# Substitutions in an antibody Fv against a Methanomicrobiales RNA-binding protein

Target, an RNA-binding protein from Methanomicrobiales (possibly a single domain): MKLLGTVVKTCGSRLLIVRCDAARLPRLYGDVFSRRLRPIGKVVDIFGNVASPYAAVFCRGDHSQSAGEKLYTKGDGKWQKSRN

Starting Fv: VH: EVQLVESGGGLVQPGGSLRLSCAASGFTFSSYNMNWVRQAPGKGLEWVGEIETKDYSYTTHYAESVKGRFTISRDDSKNSLYLQMNSLKTEDTAVYYCARTEINEEGGEIKKLGLDPWGQGTTVTVSS VL: DIVMTQTPLSLSVTPGQPASISCKSSQSLWMDPDYTALNWVLQKPGQSPQRLIYEASKRASGVPDRFSGSGSGTDFTLKISRVEAEDVGVYYCMQLMGNYTFGQGTKLEIK

Folding the sequences together gives this model.
């Protein structure tokens, strides 16, 4: 399970704004999981600049108190080992 | 050596209360989520609940069968986990284990590796 | 809650023979190609439970290589290639997505 990013803002009860890593952009409409591996919603938008991207996550329940939490997504594949 | 030792079990009447303790040693207790798991006589394992670390504000999670009656707490300065059991029922009769959650977070990934180690258990009997 | 269903619930095996235990989850436990949120736990007679297999297929430290786990998604299997007397006990599958749940357990006995 790959780190999506950290929740920086909640918009209403069901929309989370997540600060992402530019090197690890999520898939649009990908499933989103809590740190407990519970499915909580989907990525519905990816926005921001190249160096500081964000994702909007739409949740199935009330997540208005999620600021500061790490969220996770399914990886597209295995992590590439980058050194010898 | 990493160890978990439960205590505080005993005989209690239905509707009564009991507080269990779990003493941890050999690892950095404050860095790990901790669990209670129970086993009724002759039955299988049932997860009771989990408490998270200070970084997650000690958030607790419970099985539906105990929600509202049981409270998990921890004291990181004493390396101790607690289970407060209120409004006890005969179906709460079990051996109660504490267990450490093992998580791997390397490389921006998260994997739950399971519960390891487990304590020896303490017996709770709820009988009229 | 994710329901975990084990079969059989009891198994009697002649020493040296293979054993196979099935576990089915009510929801997929597959997270990504490198991770499935499933454990196998063994409780030997008179002992506390101990982790046997993690990530569906990886043996915990000290677990002999005659134990193997397989499966992804909803169907999982624990195999013992050659059962020994020390393998007696109750085997549980366990899911790790959100709140944890166990299968009913499979009691392994020596014939």
């Amino acid at each position: 399970m790959k780190l999506l990013g950290t929740v920086v803002k909640t918009c209403g009860s069901r929309l989370l704004i997540v600060r992402c890593d530019a090197a690890r952009l999520p898939r649009l409409y990908g499933d989103v999981f809590s740190r407990r591996l519970r499915p909580i919603g989907k990525v519905v938008d990816i926005f921001g600049n190249v160096a500081s991207p964000y994702a909007a996550v739409f949740c199935r329940g009330d997540h208005s108190q999620s600021a500061g939490e790490k969220l996770y997504t399914k990886g597209d594949g295995k992590w590439q080992k980058s050194r010898n | 050596e990493v160890q978990l030792v439960e205590s505080g079990g005993g005989l209690v009447q239905p509707g009564g209360s009991l507080r269990l303790s779990c003493a941890a040693s050999g690892f950095t207790f404050s860095s790990y989520n901790m669990n209670w798991v129970r086993q009724a006589p002759g039955k299988g394992l049932e997860w009771v609940g989990e408490i998270e670390t200070k970084d997650y504000s000690y958030t607790t999670h419970y099985a539906e069968s105990v929600k509202g009656r049981f409270t998990i707490s921890r004291d990181d300065s004493k390396n101790s986990l607690y289970l407060q059991m209120n409004s006890l029922k005969t179906e709460d009769t079990a051996v109660y284990y504490c267990a450490r959650t093992e998580i791997n977070e390397e490389g921006g990934e998260i994997k739950k590796l399971g519960l390891d180690p487990w304590g020896q258990g303490t017996t709770v009997t709820v009988s009229s | 809650d994710i329901v975990m269903t084990q079969t059989p619930l009891s198994l009697s095996v002649t020493p040296g023979q293979p054993a196979s235990i099935s576990c089915k989850s009510s929801q997929s436990l597959w997270m990504d190609p490198d991770y499935t949120a499933l454990n196998w736990v063994l409780q030997k007679p008179g002992q506390s439970p101990q982790r046997l297999i993690y990530e569906a297929s990886k043996r915990a430290s000290g677990v002999p290589d005659r134990f193997s786990g397989s499966g992804s998604g909803t169907d999982f299997t624990l195999k013992i290639s050659r059962v020994e007397a020390e393998d007696v006990g109750v085997y549980y599958c366990m899911q790790l997505m959100g709140n944890y749940t166990f299968g009913q357990g499979t009691k392994l006995e020596i014939k």

The site combines strand residues, including Met1, Phe33 and Tyr72, with the loops Arg35–Arg38 and Lys74–Trp79. Binder residues carry the prefix H: (heavy) or L: (light), and target residues have none. Numbering is sequential along each chain. All structures are models, and effects on binding are predicted from them rather than measured.

## 1. L:D32E

Variant L:D32E has lower predicted affinity than the starting design. In CDR-L1, L:Asp32 hydrogen-bonds to the Met1 backbone. Glutamate keeps a main-chain bond there and reaches Gly75 and Asp76, while L:Trp30 leaves Lys74. The charge is unchanged, so the extra length may be what fits poorly.

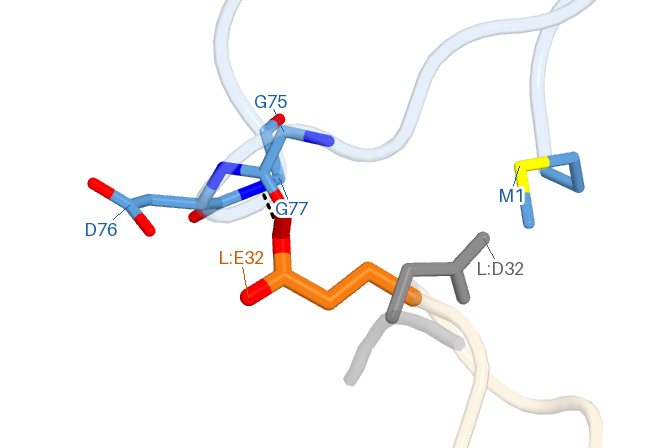
L:D32E beside Met1, Gly75, Asp76 and Gly77, with the old side chain gray, the new one orange and target residues blue. Dashes in these pictures mark polar contacts in a single prediction; the description keeps to bonds found in a majority of the models.

## 2. H:I110P

The modeled complex suggests that H:I110P loosens binding. In CDR-H3, H:Ile110 lies against Met1, Arg35 and Tyr72. Proline keeps the backbone bond to Met1 but rests on Leu37 and Tyr72. The pose shifts, breaking the salt bridges from H:Glu50 to Arg36 and H:Glu52 to Arg35. The short, rigid ring probably fills this position less well.

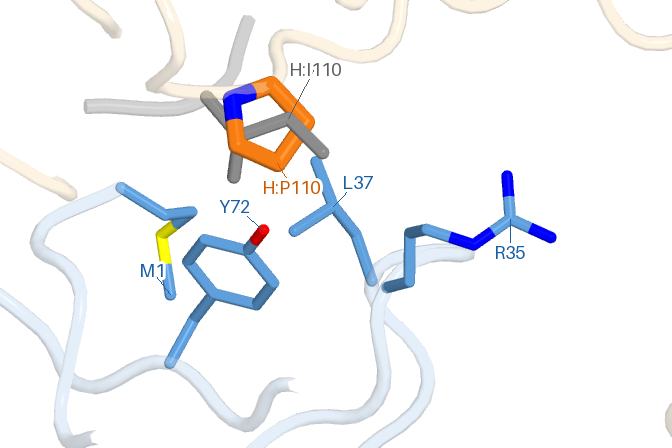
H:I110P with Met1, Arg35, Leu37 and Tyr72.

## 3. H:E50Y

As a variant of the starting design, H:E50Y is predicted to be a far weaker binder. H:Glu50, in CDR-H2, pairs with Arg36. Tyrosine removes the complementary charge and adds bulk, either of which could be responsible. The variant cannot be placed reliably, so its contacts are unknown.

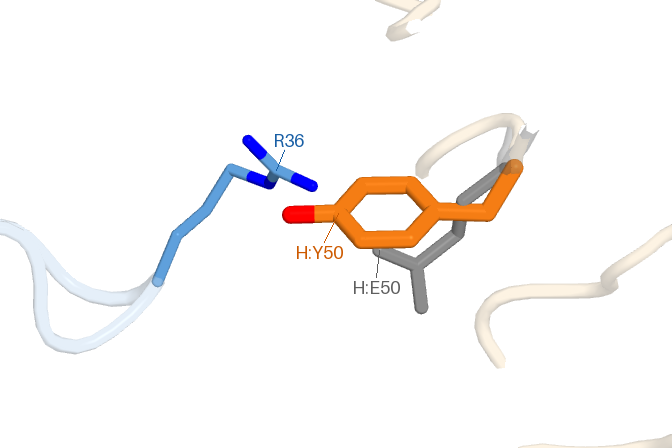
H:E50Y near Arg36, with the variant laid onto the earlier design's pose.

## 4. L:G98K

The binder bearing L:G98K is expected to hold the target far less well than the starting design. The backbone of L:Gly98, in CDR-L3, hydrogen-bonds to Arg36. Lysine plausibly crowds this close approach and brings positive charge toward the arginine, although the new pose is too uncertain to confirm this.

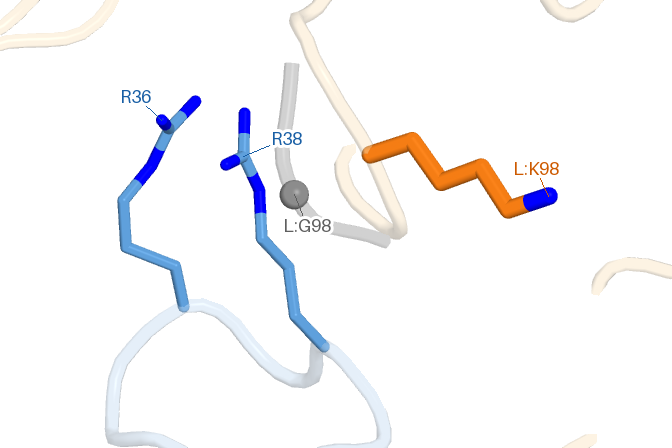
L:G98K with Arg36 and Arg38.

## 5. H:K112L and L:M31L

Variant H:K112L with L:M31L roughly matches the starting design in predicted affinity. In CDR-H3, H:Leu112 keeps the lysine's packing against Arg36 and Leu37, shedding both a like charge near Arg36 and a hydrogen bond to its backbone. L:Leu31 extends the methionine's contact with Met1 to Phe33 and Leu37. Gains and losses may cancel, and neither substitution is retained.

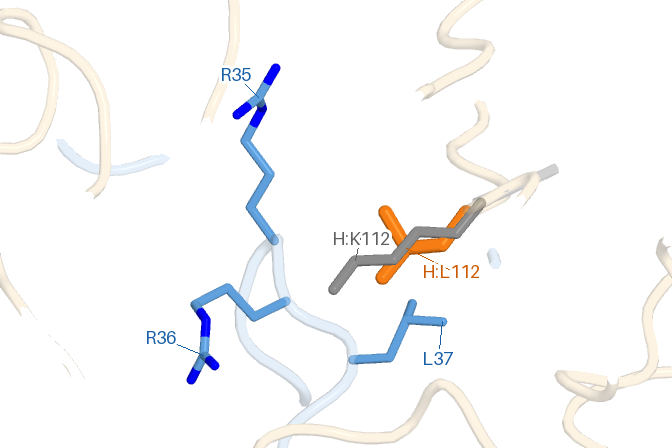
H:K112L with Arg35, Arg36 and Leu37.

## 6. L:M97I

The modeled complex suggests that L:M97I tightens binding. L:Met97, in CDR-L3, only grazes Arg36, Leu37 and Pro39, whereas isoleucine settles against Leu37. A compact, branched side chain appears to suit that nonpolar surface, even though contacts elsewhere lapse, including the H:Glu50 salt bridge. This variant becomes the best design so far.

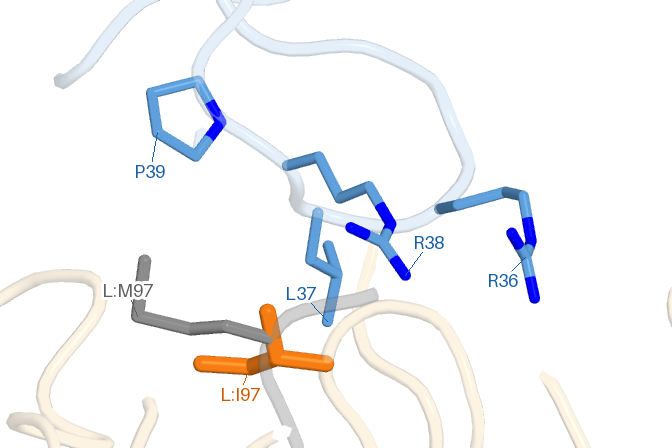
L:M97I with Arg36, Leu37, Arg38 and Pro39.

## 7. H:N33V and H:D55P

Added to the best design so far, H:N33V and H:D55P give a stronger predicted binder. Neither original residue contacts the target steadily. H:Val33 in CDR-H1 just brushes Arg35, as H:Pro55 in CDR-H2 does Gly68. Elsewhere, H:Glu50 regains Arg36, and hydrogen bonds form from H:Tyr56 to the Lys70 backbone and from H:Glu105 to Tyr72. The benefit may come indirectly through loop shape and cannot be assigned to either substitution. Both are carried forward.

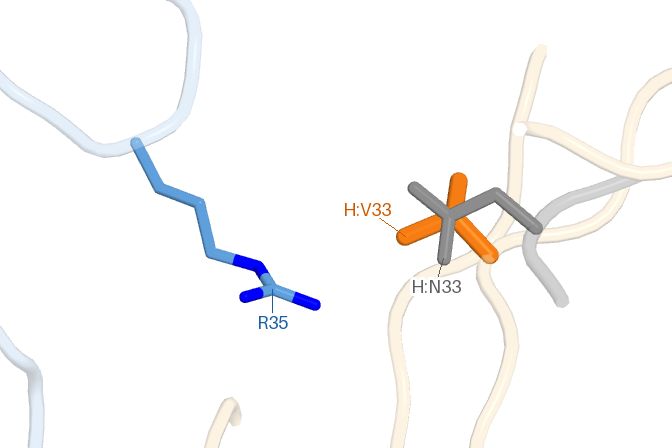
H:N33V near Arg35.

## 8. H:I110F

The binder bearing H:I110F is predicted to hold the target better than the best design so far. Phenylalanine preserves the backbone bond to Met1 and the packing against Met1, Arg35 and Tyr72, and also reaches Leu37. L:Asp32 gains contacts with Met1, Lys74 and Gly75. The aromatic ring probably covers its largely nonpolar patch more fully than isoleucine, and the substitution is kept.

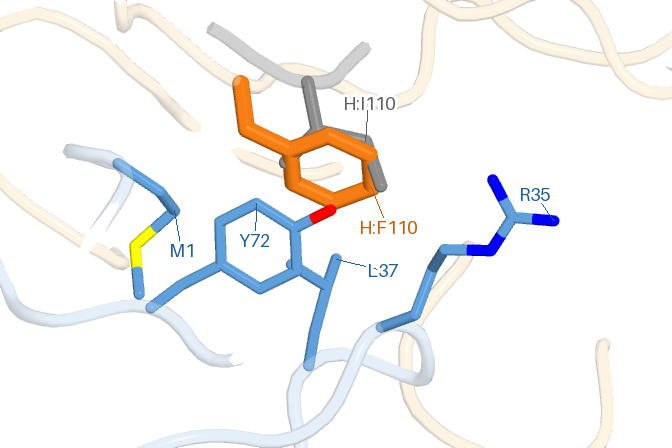
H:I110F with Met1, Arg35, Leu37 and Tyr72.

## 9. H:F110L

Variant H:F110L has lower computed affinity than the best design so far. Leucine retains the backbone bond and still meets Arg35, Leu37 and Tyr72, but no longer packs against Met1. Together with the isoleucine and proline results, this suggests that size and shape matter here as well as hydrophobicity. Phenylalanine stays.

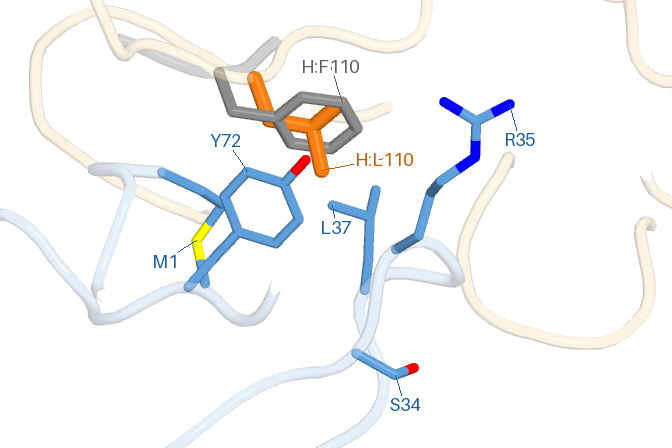
H:F110L with Met1, Ser34, Arg35, Leu37 and Tyr72.

## 10. L:Y35F and L:I97N

The model suggests that L:Y35F and L:I97N together loosen binding. Both positions contact Leu37 before and after, while L:Asp32 and L:Asp34 lose some packing. A polar amide may be a poor partner for Leu37, or the missing tyrosine hydroxyl may unsettle CDR-L1. The effects cannot be separated, and both substitutions are dropped.

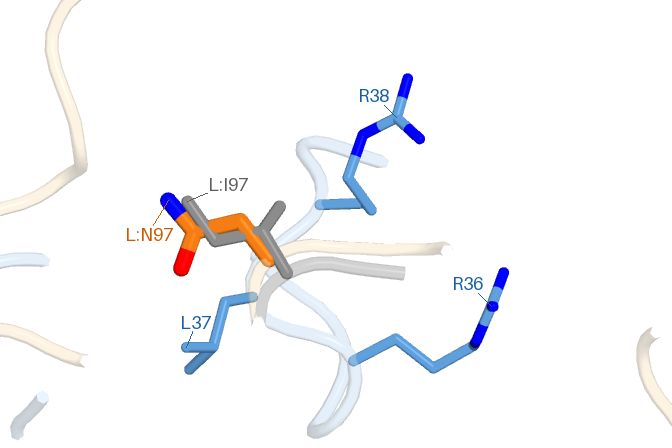
L:I97N with Arg36, Leu37 and Arg38.

## 11. L:A37F

As a variant of the best design so far, L:A37F is a weaker predicted binder. L:Ala37, in CDR-L1, scarcely reaches the target's Leu37. Phenylalanine makes that contact, but L:Met31 loses its own, and L:Asp32 stops packing against Met1. The ring may displace neighbors that already fit, and alanine is retained.

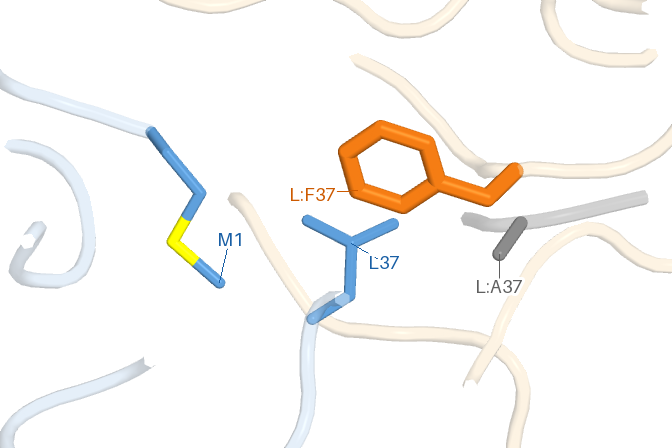
L:A37F with the target's Met1 and Leu37.

## 12. H:Y56N

The binder bearing H:Y56N is expected to bind about as well as the best design so far. In CDR-H2, asparagine keeps the tyrosine's contact with Arg35 but gives up Glu69 and the bond to the Lys70 backbone. H:Glu105 switches its salt bridge from Lys70 to Arg35. The lost contacts seem dispensable or compensated, and the substitution is not adopted.

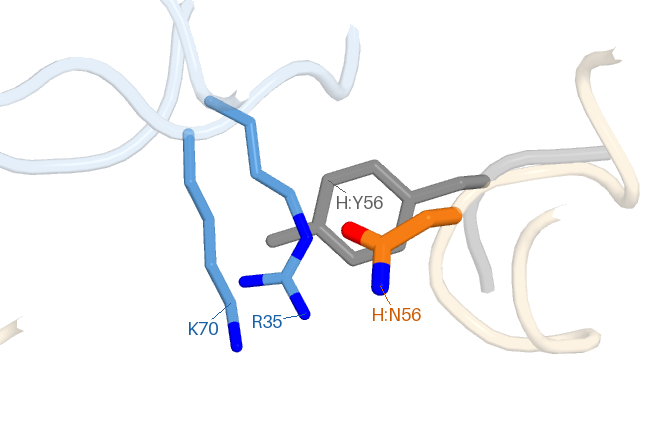
H:Y56N with Arg35 and Lys70, with the old binder laid onto the new pose.

## 13. H:E109R

Variant H:E109R is about level with the best design so far in predicted affinity. Either side chain at this CDR-H3 position lies against Trp79, and other contacts are unchanged. Tolerance of the reversal suggests that charge matters little here. Glutamate remains.

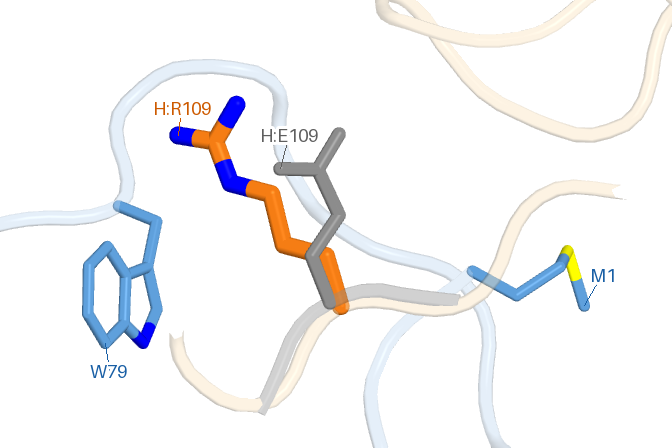
H:E109R with Met1 and Trp79.

## 14. H:K112N

The modeled complex suggests that H:K112N loosens binding. Lysine rests against Leu37, whereas asparagine only skims Arg36. H:His61 and L:Asn99 also lose their hydrogen bonds to Arg36. Since leucine is tolerated in the paired variant 5, this position may need nonpolar reach more than positive charge. Lysine is kept.

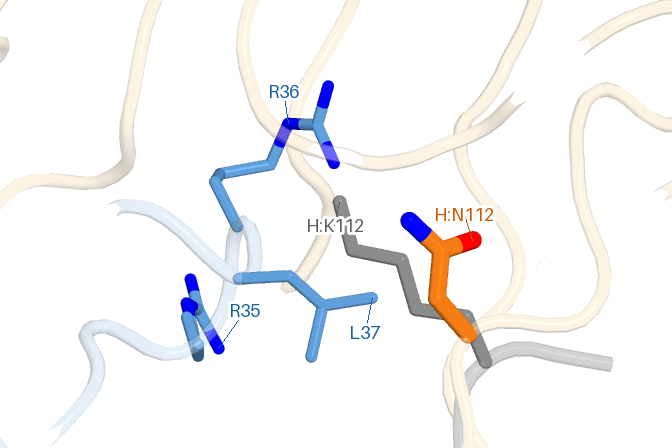
H:K112N with Arg35, Arg36 and Leu37.

## 15. L:Y35R

Compared with the best design so far, L:Y35R is a weaker predicted binder. L:Tyr35 packs against Leu37, but arginine makes only glancing contact with Met1, and neighboring L:Asp34 loses Gly77. A flexible, charged side chain seems a poor replacement for a ring beside leucine, and it is not retained.

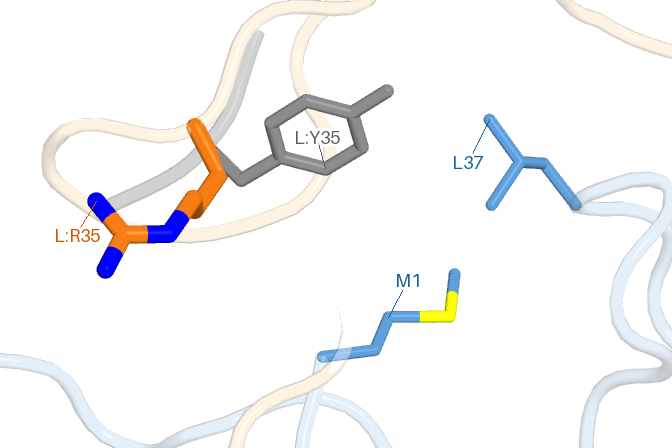
L:Y35R with Met1 and Leu37.

## Final design and target preferences

The best design overall carries H:N33V, H:D55P, H:I110F and L:M97I. It is predicted to bind far better than the start, and its interface is modeled with confidence.

Final Fv: VH: EVQLVESGGGLVQPGGSLRLSCAASGFTFSSYVMNWVRQAPGKGLEWVGEIETKPYSYTTHYAESVKGRFTISRDDSKNSLYLQMNSLKTEDTAVYYCARTEINEEGGEFKKLGLDPWGQGTTVTVSS VL: DIVMTQTPLSLSVTPGQPASISCKSSQSLWMDPDYTALNWVLQKPGQSPQRLIYEASKRASGVPDRFSGSGSGTDFTLKISRVEAEDVGVYYCMQLIGNYTFGQGTKLEIK

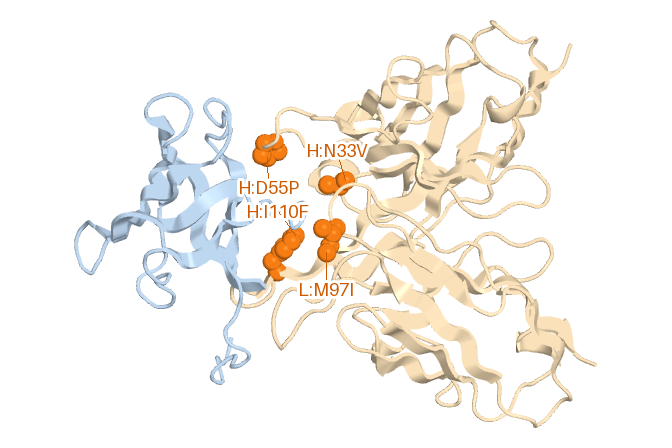
The whole final complex, with the target pale blue, the binder pale orange and side chains that differ from the start as orange spheres.

The predictions favor well-fitted nonpolar coverage of Met1, Leu37 and Tyr72. Phenylalanine does best among the residues tried at H:110, and isoleucine is preferred at L:97. A ring at L:35 and an aliphatic stretch at H:112 appear to complete the packing around Leu37.

They also favor acidic and hydrogen-bonding partners for the target's arginines: H:Glu52 for Arg35, and H:Glu50, H:His61, L:Asn99 and the L:Gly98 backbone for Arg36. Main-chain bonds from H:Gly108 and H:Phe110 hold Leu3 and Met1. H:Val33 and H:Pro55 are favored as a pair, while H:56 and H:109 tolerate the substitutions tried.

The largest predicted penalties come from tyrosine at H:50 and lysine at L:98, both beside Arg36. The models also argue against added bulk at L:37, a longer acid at L:32, proline or leucine at H:110, and trading packing against Leu37 for asparagine at H:112 or arginine at L:35.